Client: A methionine, the target's very first residue, lies in the site my nanobody approaches. The target is a phage tail assembly chaperone-like domain-containing protein, possibly just one domain of it.

Target sequence: MIIDAILKINPDAKVTVVGDDIDTCTITWHDGTAEISKDDIKAQLPSDLAIALTDLRIQRDSLLAETDFYALSDVTMSSDMTTYRQNLRDITTGLDTVEKVNNVTWPTKP

Starting nanobody: QVQLQESGGGLVQAGGSLRLSCTASGRTFRAYNMGWFRQAPGKEREFVATVSRSGDSTDYADSVKGRFTISRDNAKNTVYLQMNSLKPEDTAVYYCAALDSDYRRGVYQVKYWGQGTQVTVSS

This is the structural model for those sequences.
Amino acid sequence: MIIDAILKINPDAKVTVVGDDIDTCTITWHDGTAEISKDDIKAQLPSDLAIALTDLRIQRDSLLAETDFYALSDVTMSSDMTTYRQNLRDITTGLDTVEKVNNVTWPTKP
Amino acid sequence: QVQLQESGGGLVQAGGSLRLSCTASGRTFRAYNMGWFRQAPGKEREFVATVSRSGDSTDYADSVKGRFTISRDNAKNTVYLQMNSLKPEDTAVYYCAALDSDYRRGVYQVKYWGQGTQVTVSS
Repeated sequence: MIIDAILKINPDAKVTVVGDDIDTCTITWHDGTAEISKDDIKAQLPSDLAIALTDLRIQRDSLLAETDFYALSDVTMSSDMTTYRQNLRDITTGLDTVEKVNNVTWPTKP
Repeated sequence: QVQLQESGGGLVQAGGSLRLSCTASGRTFRAYNMGWFRQAPGKEREFVATVSRSGDSTDYADSVKGRFTISRDNAKNTVYLQMNSLKPEDTAVYYCAALDSDYRRGVYQVKYWGQGTQVTVSS
């Protein structure tokens, strides 16, 4: 994430970033924060694969959260729901390219 | 994708109050910290208030502290800005923003903007 790359260079930065593409984003520097070039920021960004996996995990965690009621200690979870939740937890398995991450097959909610 | 729709703007006399609402549609609202920004004519868009994903942490621009309150209702996918003791200097277009980062004061990654709602405070 662009903000994380900026904070690696200057942990005290005060900044607003609009856009998620380093090549097209707008960066506004606040409180006298020294500007950092986009080239220097880009050098600190995680790989495209790491970005894609982070986004996938956010989506996966949201889907798990929708079914957290079934994980309560006083609820008996069906085998189909147990399998669905496990498939969500394993969703990143074998995803070693951006193309594989972008084309992942999501399990079907029972 | 999150789509943001503001409401509650309008014309109010100095000293009055308004409550802005911003309703989110699309993907998971809970994934985002939320904020309000404003832009007066001829000025840069400026930070007003932020609230964390859970609603437990807030921050405000110095110019609005004590007068404005940000809150969120995650069940309704809605963020609010209660504006009290309004001044003519508060006149601006107010924008709802979805923020895509860990919550930290002074550092904002804006992912989505709303369309804006006009607030006009007459003297």

How do they meet?

Consultant: Every structure and binding effect here is inferred by computation, not observed. Numbering runs sequentially along each chain, without an antibody scheme. The binder's CDR3 pairs backbone to backbone with a target strand at Val15 and Val17, and also touches the target's Met1, Ile3 and Leu7. Each step mutates the template, meaning the best binder so far.

Client: The first step is Arg104Ile/Gln109Met. In CDR3, Arg104 touches target Leu7 and hydrogen-bonds to the Pro11 backbone. Gln109 rests against target Met1, Ile3 and Val17, bonding to the backbone of Val17 and Gly19.

Consultant: Predicted binding is weaker, and no reliable pose emerges. Both replacements give up polar groups that bond to the target's backbone, a plausible cost, though their shares cannot be separated.

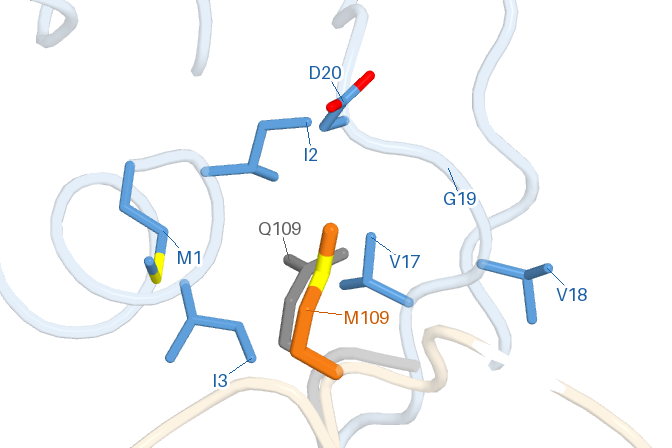
Gln109Met near target Met1, Ile3 and Val17, with the old side chain gray, the new one orange and target residues blue. Each close-up shows one of several predicted models, with close polar atoms joined by dashes; the discussion ignores those that don't recur across predictions.

Client: What about Tyr108Arg/Gln109Arg? Tyr108 lies against target Thr16 and pairs with the Val15 and Val17 backbone, while Gln109 bonds to that same stretch.

Consultant: This pair makes predicted binding much weaker, with no trustworthy placement. Two adjacent positive charges may disturb the strand pairing, but either mutation could be responsible.

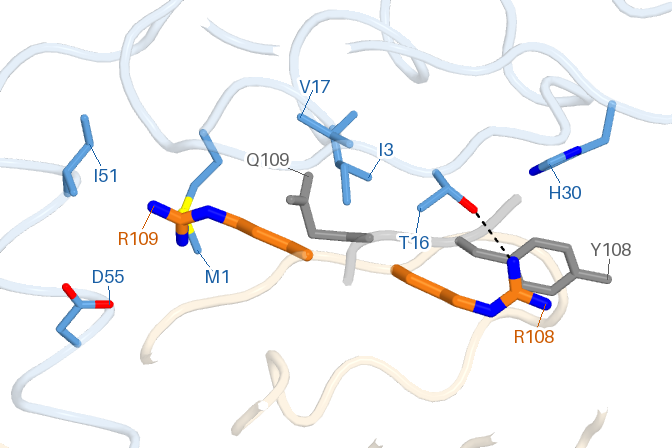
Tyr108Arg/Gln109Arg with target Met1, Ile3, Thr16 and Val17.

Client: And Arg104His/Tyr108Gly, changing the residues that touch target Leu7 and Thr16?

Consultant: Predicted binding is again far weaker, and the pose is uncertain. Histidine has less reach than arginine, and glycine removes side-chain packing while loosening the backbone. Both could matter.

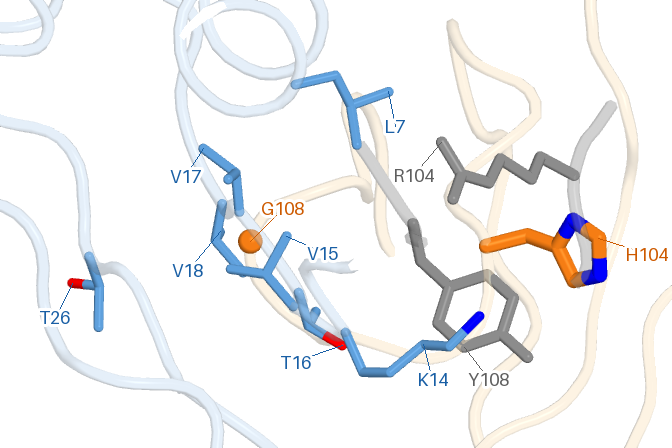
Arg104His/Tyr108Gly overlaid on the template's pose, near target Leu7, Lys14 and Thr16.

Client: Suppose Tyr108His comes alone, putting a different ring where tyrosine covers target Thr16.

Consultant: The result is much weaker predicted binding, without a dependable pose. Histidine can make the same backbone bonds, so the side chain evidently matters, perhaps through how well it covers Thr16.

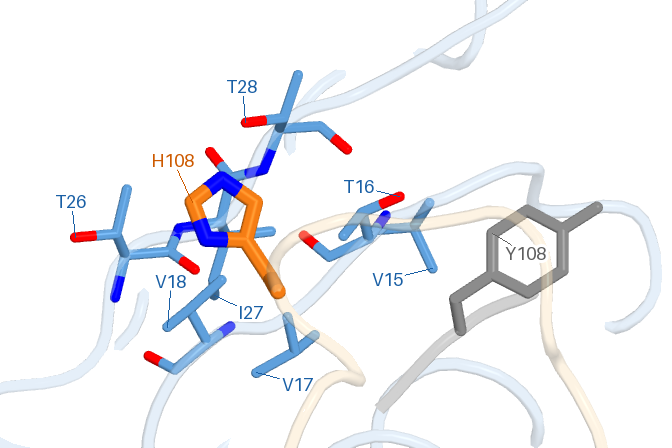
Tyr108His overlaid on the template's pose, beside target Val15, Thr16 and Val17.

Client: Next is Arg105Ala/Gly106Phe in CDR3. Arg105 only grazes target Lys14, and Gly106 makes a backbone bond with target Val15.

Consultant: Binding is predicted to be weaker, and the binder finds no convincing position. Glycine may allow a turn that phenylalanine strains, though losing the arginine could also contribute.

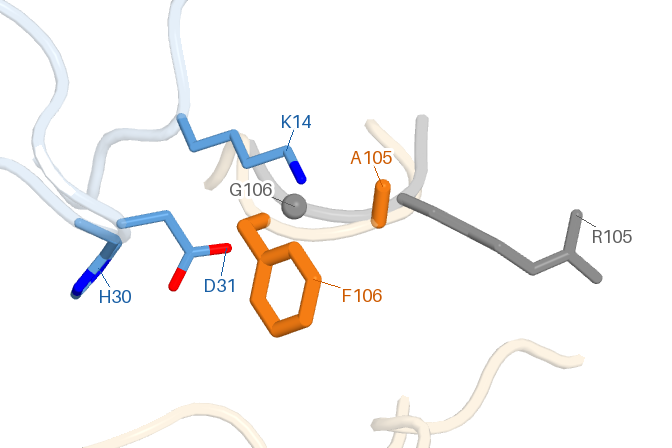
Arg105Ala/Gly106Phe near target Lys14, His30 and Asp31.

Client: How does Thr28Pro/Gly106Arg fare? Thr28, in CDR1, brushes target Ser62, and Gly106 again holds the bond to target Val15.

Consultant: It too gives weaker predicted binding and an unresolved pose. Replacing glycine is a shared suspect, but proline could independently distort CDR1. The starting design remains the template.

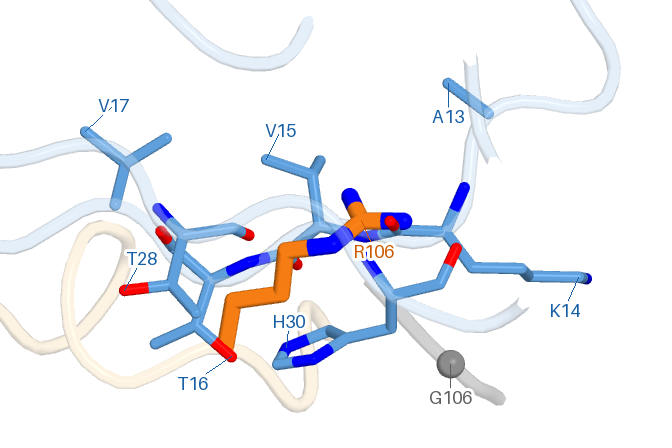
Gly106Arg overlaid on the template's pose, near target Lys14, Val15 and His30.

Client: Then Thr28Phe/Asp100Met. Thr28 has that faint contact with target Ser62, and Asp100 in CDR3 sits against target Met1.

Consultant: Predicted binding is stronger, so this becomes the template. Phe28 nestles against target Gln59, Leu63 and Trp106, while Met100 touches target Met1 and Asp55. The binder's Arg27 and Tyr32 gain hydrogen bonds to target Tyr84 and Gln59, although Arg104 leaves Leu7. The ring probably fills a largely hydrophobic patch, and methionine removes a negative charge near the target's Asp55. The credit belongs to the pair.

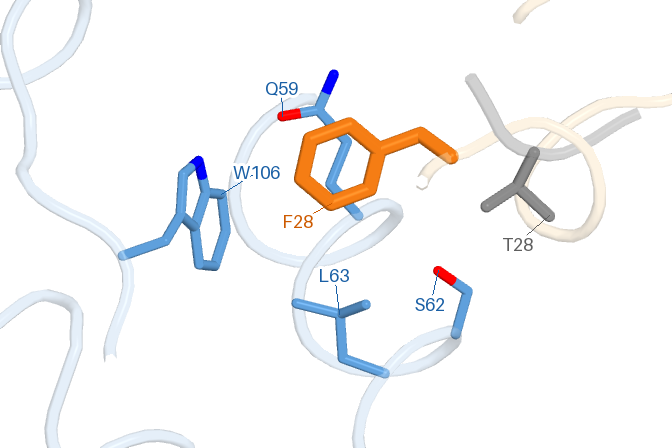
Thr28Phe with target Gln59, Ser62, Leu63 and Trp106.

Client: From there, consider Phe28Val/Lys111His. Phe28 occupies that patch, and Lys111 in CDR3 forms salt bridges with target Asp20 and Asp55.

Consultant: Much weaker binding is predicted, with no credible pose. Valine offers less surface, and mostly neutral histidine is a poor partner for aspartates. Either loss might explain it.

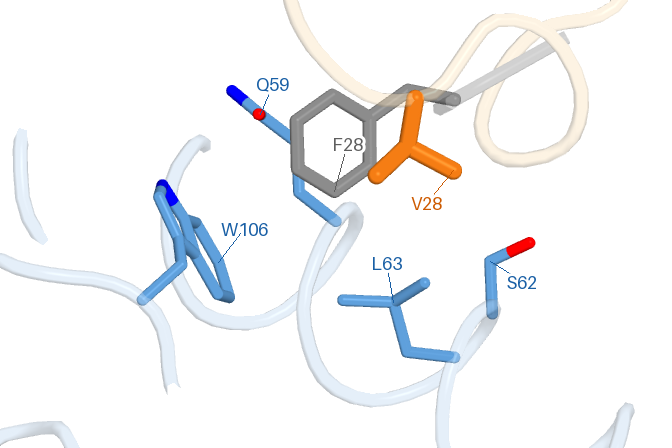
Phe28Val beside target Gln59, Leu63 and Trp106.

Client: What of Ser101Pro? This CDR3 serine has no consistent contact with the target.

Consultant: Predicted binding becomes much stronger, and the proline is carried forward. Pro101 and its neighbour Met100 both now lean on target Ile58. The binder's Gln109 touches target Met1 and gains a bond to the Ile3 backbone. Proline likely supplies a nonpolar surface while stiffening the loop in a useful shape.

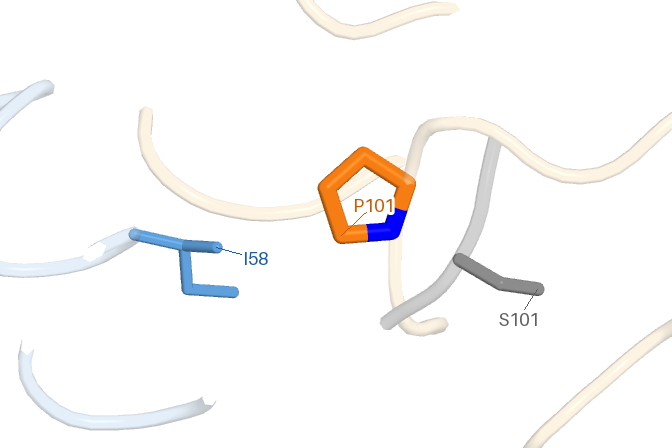
Ser101Pro next to target Ile58.

Client: And Met100Leu, where the methionine spans target Met1 and Ile58?

Consultant: Predicted binding is about the same, so the template keeps methionine. Leu100 touches only Met1, and the binder's Arg27 and Tyr32 lose some hydrogen bonds. The contacts do not explain why this costs so little, but either hydrophobic side chain appears acceptable.

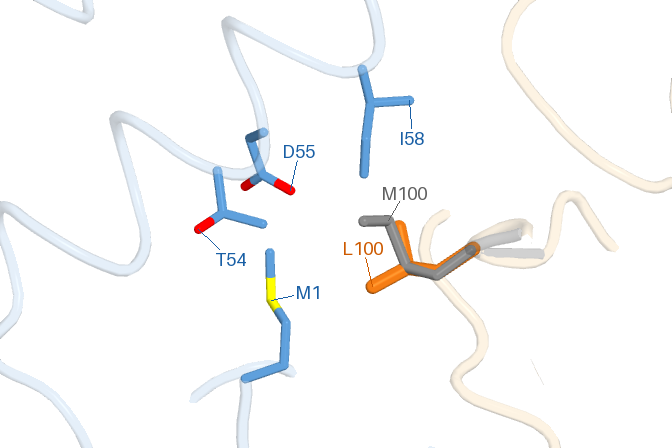
Met100Leu among target Met1, Asp55 and Ile58.

Client: Now Arg104His/Gly106Ile. In this template, Arg104 bonds to the backbone of target Pro11, Asp12 and Ala13, while Gly106 still pairs with target Val15.

Consultant: These leave predicted binding weaker. His104 touches target Leu7 but makes none of those bonds. Ile106 keeps the Val15 pairing and reaches target His30, so glycine is not essential for that bond. The missing arginine bonds are a likely cause, though Gln109 also loses its bond to target Val17.

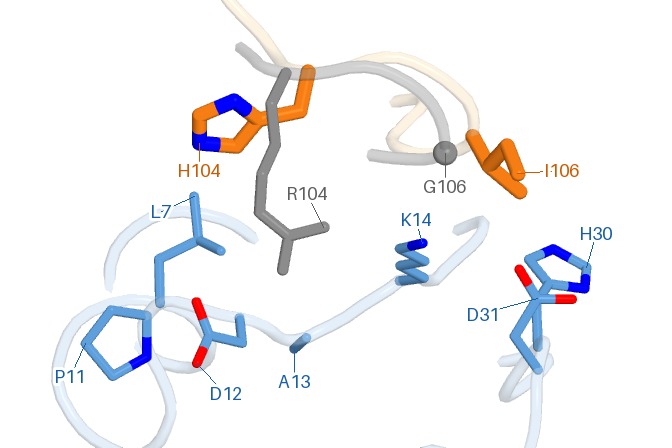
Arg104His/Gly106Ile near target Leu7, Pro11, Asp12, Ala13 and His30.

Client: What happens with Tyr108Arg/Tyr112Asn? Tyr108 covers target Thr16 within the strand pairing, and Tyr112 in CDR3 just skims target Asp55 and Gln59.

Consultant: Stronger predicted binding makes this the new template. Arg108 preserves the pairing and packing, adding hydrogen bonds to target Thr16 and His30. Asn112 makes no lasting contact, and the binder's Lys111 loses its bridge to target Asp20. Arginine's long stem and polar tip plausibly suit this strand surface, though Asn112 may contribute. The earlier Tyr108Arg came with Gln109Arg on another template, so it says little about arginine here alone.

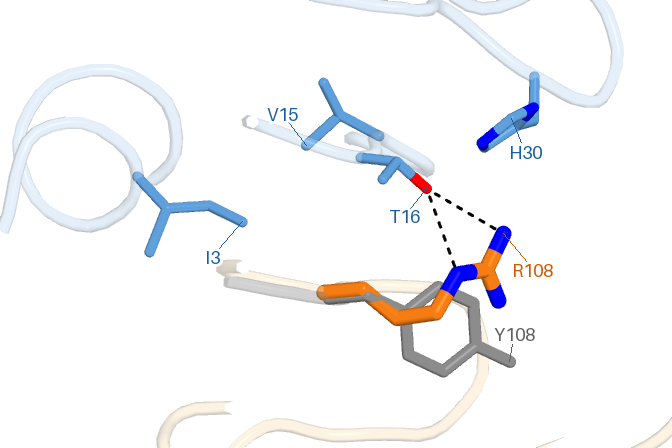
Tyr108Arg with target Val15, Thr16 and His30.

Client: Take Arg104Leu by itself. The arginine bonds to the target loop from Pro11 to Ala13, but lies near the like charge of target Lys14.

Consultant: Predicted binding comes out weaker. Leu104 has no stable contact, and a new bond from the binder's Arg105 backbone to target Lys14 does not compensate. Arginine's hydrogen bonds apparently outweigh any repulsion, consistent with the other replacements here.

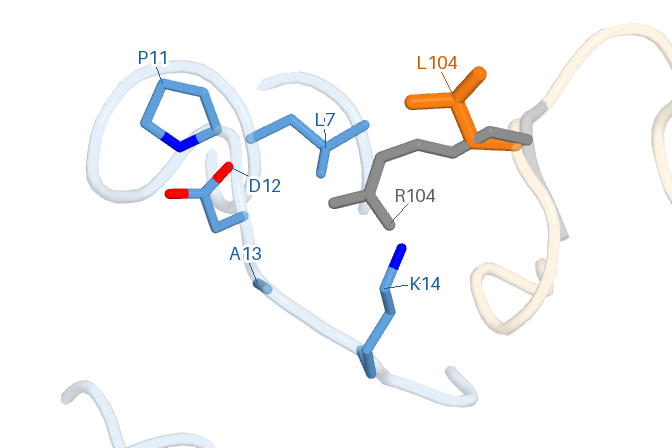
Arg104Leu beside target Pro11, Asp12, Ala13 and Lys14.

Client: How about restoring two original residues with Phe28Thr/Arg108Tyr? Phe28 touches target Gln59, Leu63 and Trp106, and Arg108 bonds to target Thr16 and His30.

Consultant: The reversal yields weaker predicted binding. Thr28 bonds to Gln59 and touches Leu63 but misses Trp106. Tyr108 retains the strand pairing without the extra bonds, and the binder's Arg27 lets go of target Tyr84 and Pro107. This supports Phe28 and Arg108 together, without ranking them.

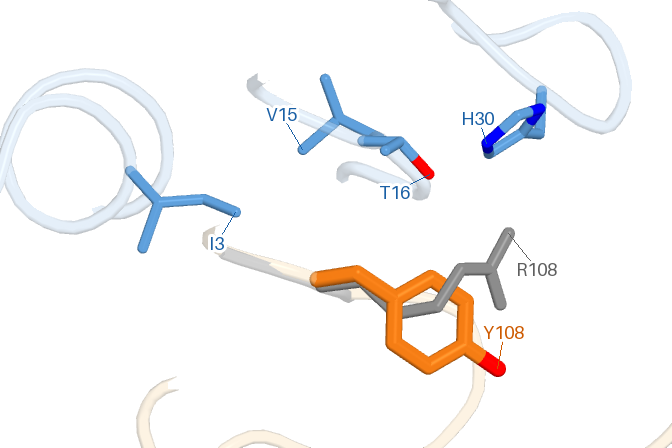
Arg108Tyr near target Val15, Thr16 and His30.

Client: And Tyr103Lys/Arg104Met? Tyr103 in CDR3 lies across target Ile3, Asp4 and Leu7 and bonds to Asp4, while Arg104 holds the following target loop.

Consultant: Here predicted binding is far weaker, with no reliable arrangement to inspect. Lysine could in principle pair with Asp4, but it lacks the ring's broad surface, and methionine cannot reproduce arginine's bonds. Two neighbouring anchors are probably lost together.

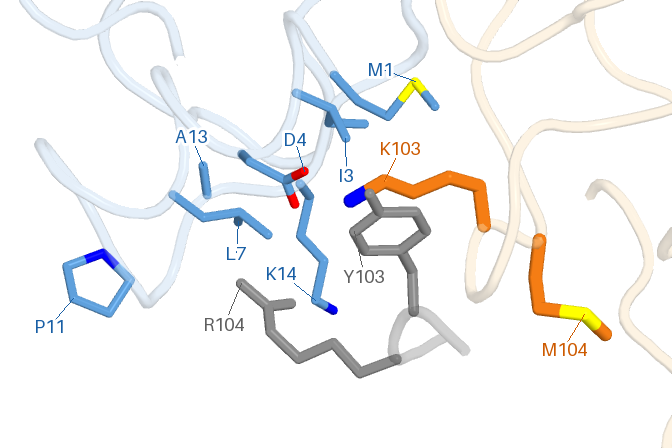
Tyr103Lys/Arg104Met overlaid on the template's pose, near target Ile3, Asp4, Leu7 and Pro11.

Client: What does Gln109Arg do alone? The glutamine touches target Ile3 and Val17 and bonds to the backbone of Ile3 and Gly19.

Consultant: It makes predicted binding much weaker. Arg109 forms salt bridges with target Asp20 and Asp55 and touches Met1 and Ile3, yet loses both backbone bonds. Meanwhile, the binder's Met100 leaves target Met1, and Tyr32 loses its bond to target Asp55. Glutamine's compact amide seems to fit in a way that neither arginine nor methionine reproduces.

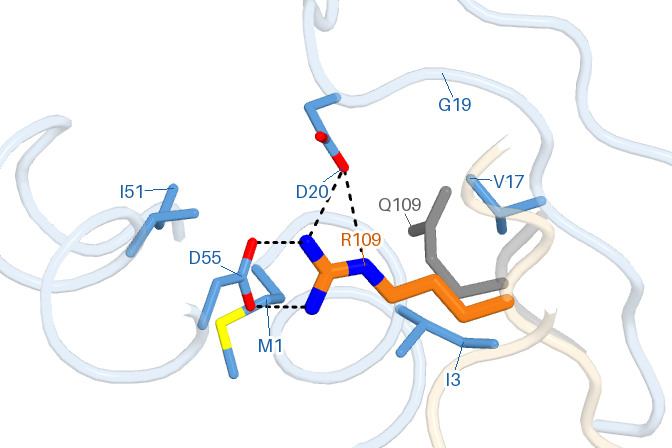
Gln109Arg among target Met1, Ile3, Gly19, Asp20 and Asp55.

Client: Which design is best overall?

Consultant: The one carrying Thr28Phe/Asp100Met/Ser101Pro/Tyr108Arg/Tyr112Asn. Its predicted binding is much stronger than the starting design's, and its interface is modelled with confidence.

Final sequence: QVQLQESGGGLVQAGGSLRLSCTASGRFFRAYNMGWFRQAPGKEREFVATVSRSGDSTDYADSVKGRFTISRDNAKNTVYLQMNSLKPEDTAVYYCAALMPDYRRGVRQVKNWGQGTQVTVSS

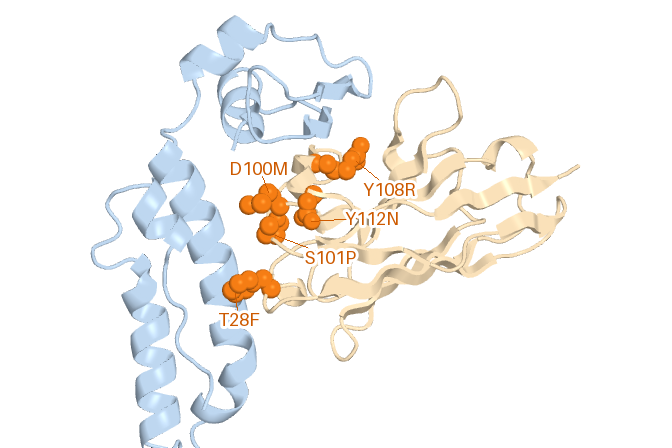
The whole final complex, with the target pale blue, the binder pale orange and side chains that differ from the start as orange spheres.

Client: So what does this target want from a binder?

Consultant: The predictions favor a CDR3 that pairs with the target's Val15 and Val17 backbone through binder positions 106, 108 and 110. Along that loop, they favor arginine at 104 for the target's Pro11 to Ala13 backbone, and glutamine at 109 for its Ile3 and Gly19 backbone. Position 108 seems to suit a long side chain covering target Thr16, preferably arginine, which also reaches His30.

Against the target's helices, they favor proline at binder position 101 on Ile58, with methionine or leucine at 100 against Met1. On evidence from paired mutations, they also favor phenylalanine at 28 against target Leu63 and Trp106, and retaining the binder's Tyr103, Gly106 and Lys111.

They disfavor histidine at 108, a hydrophobic replacement at 104, and arginine at 109, where new salt bridges come at the expense of hydrogen bonds to the target's backbone.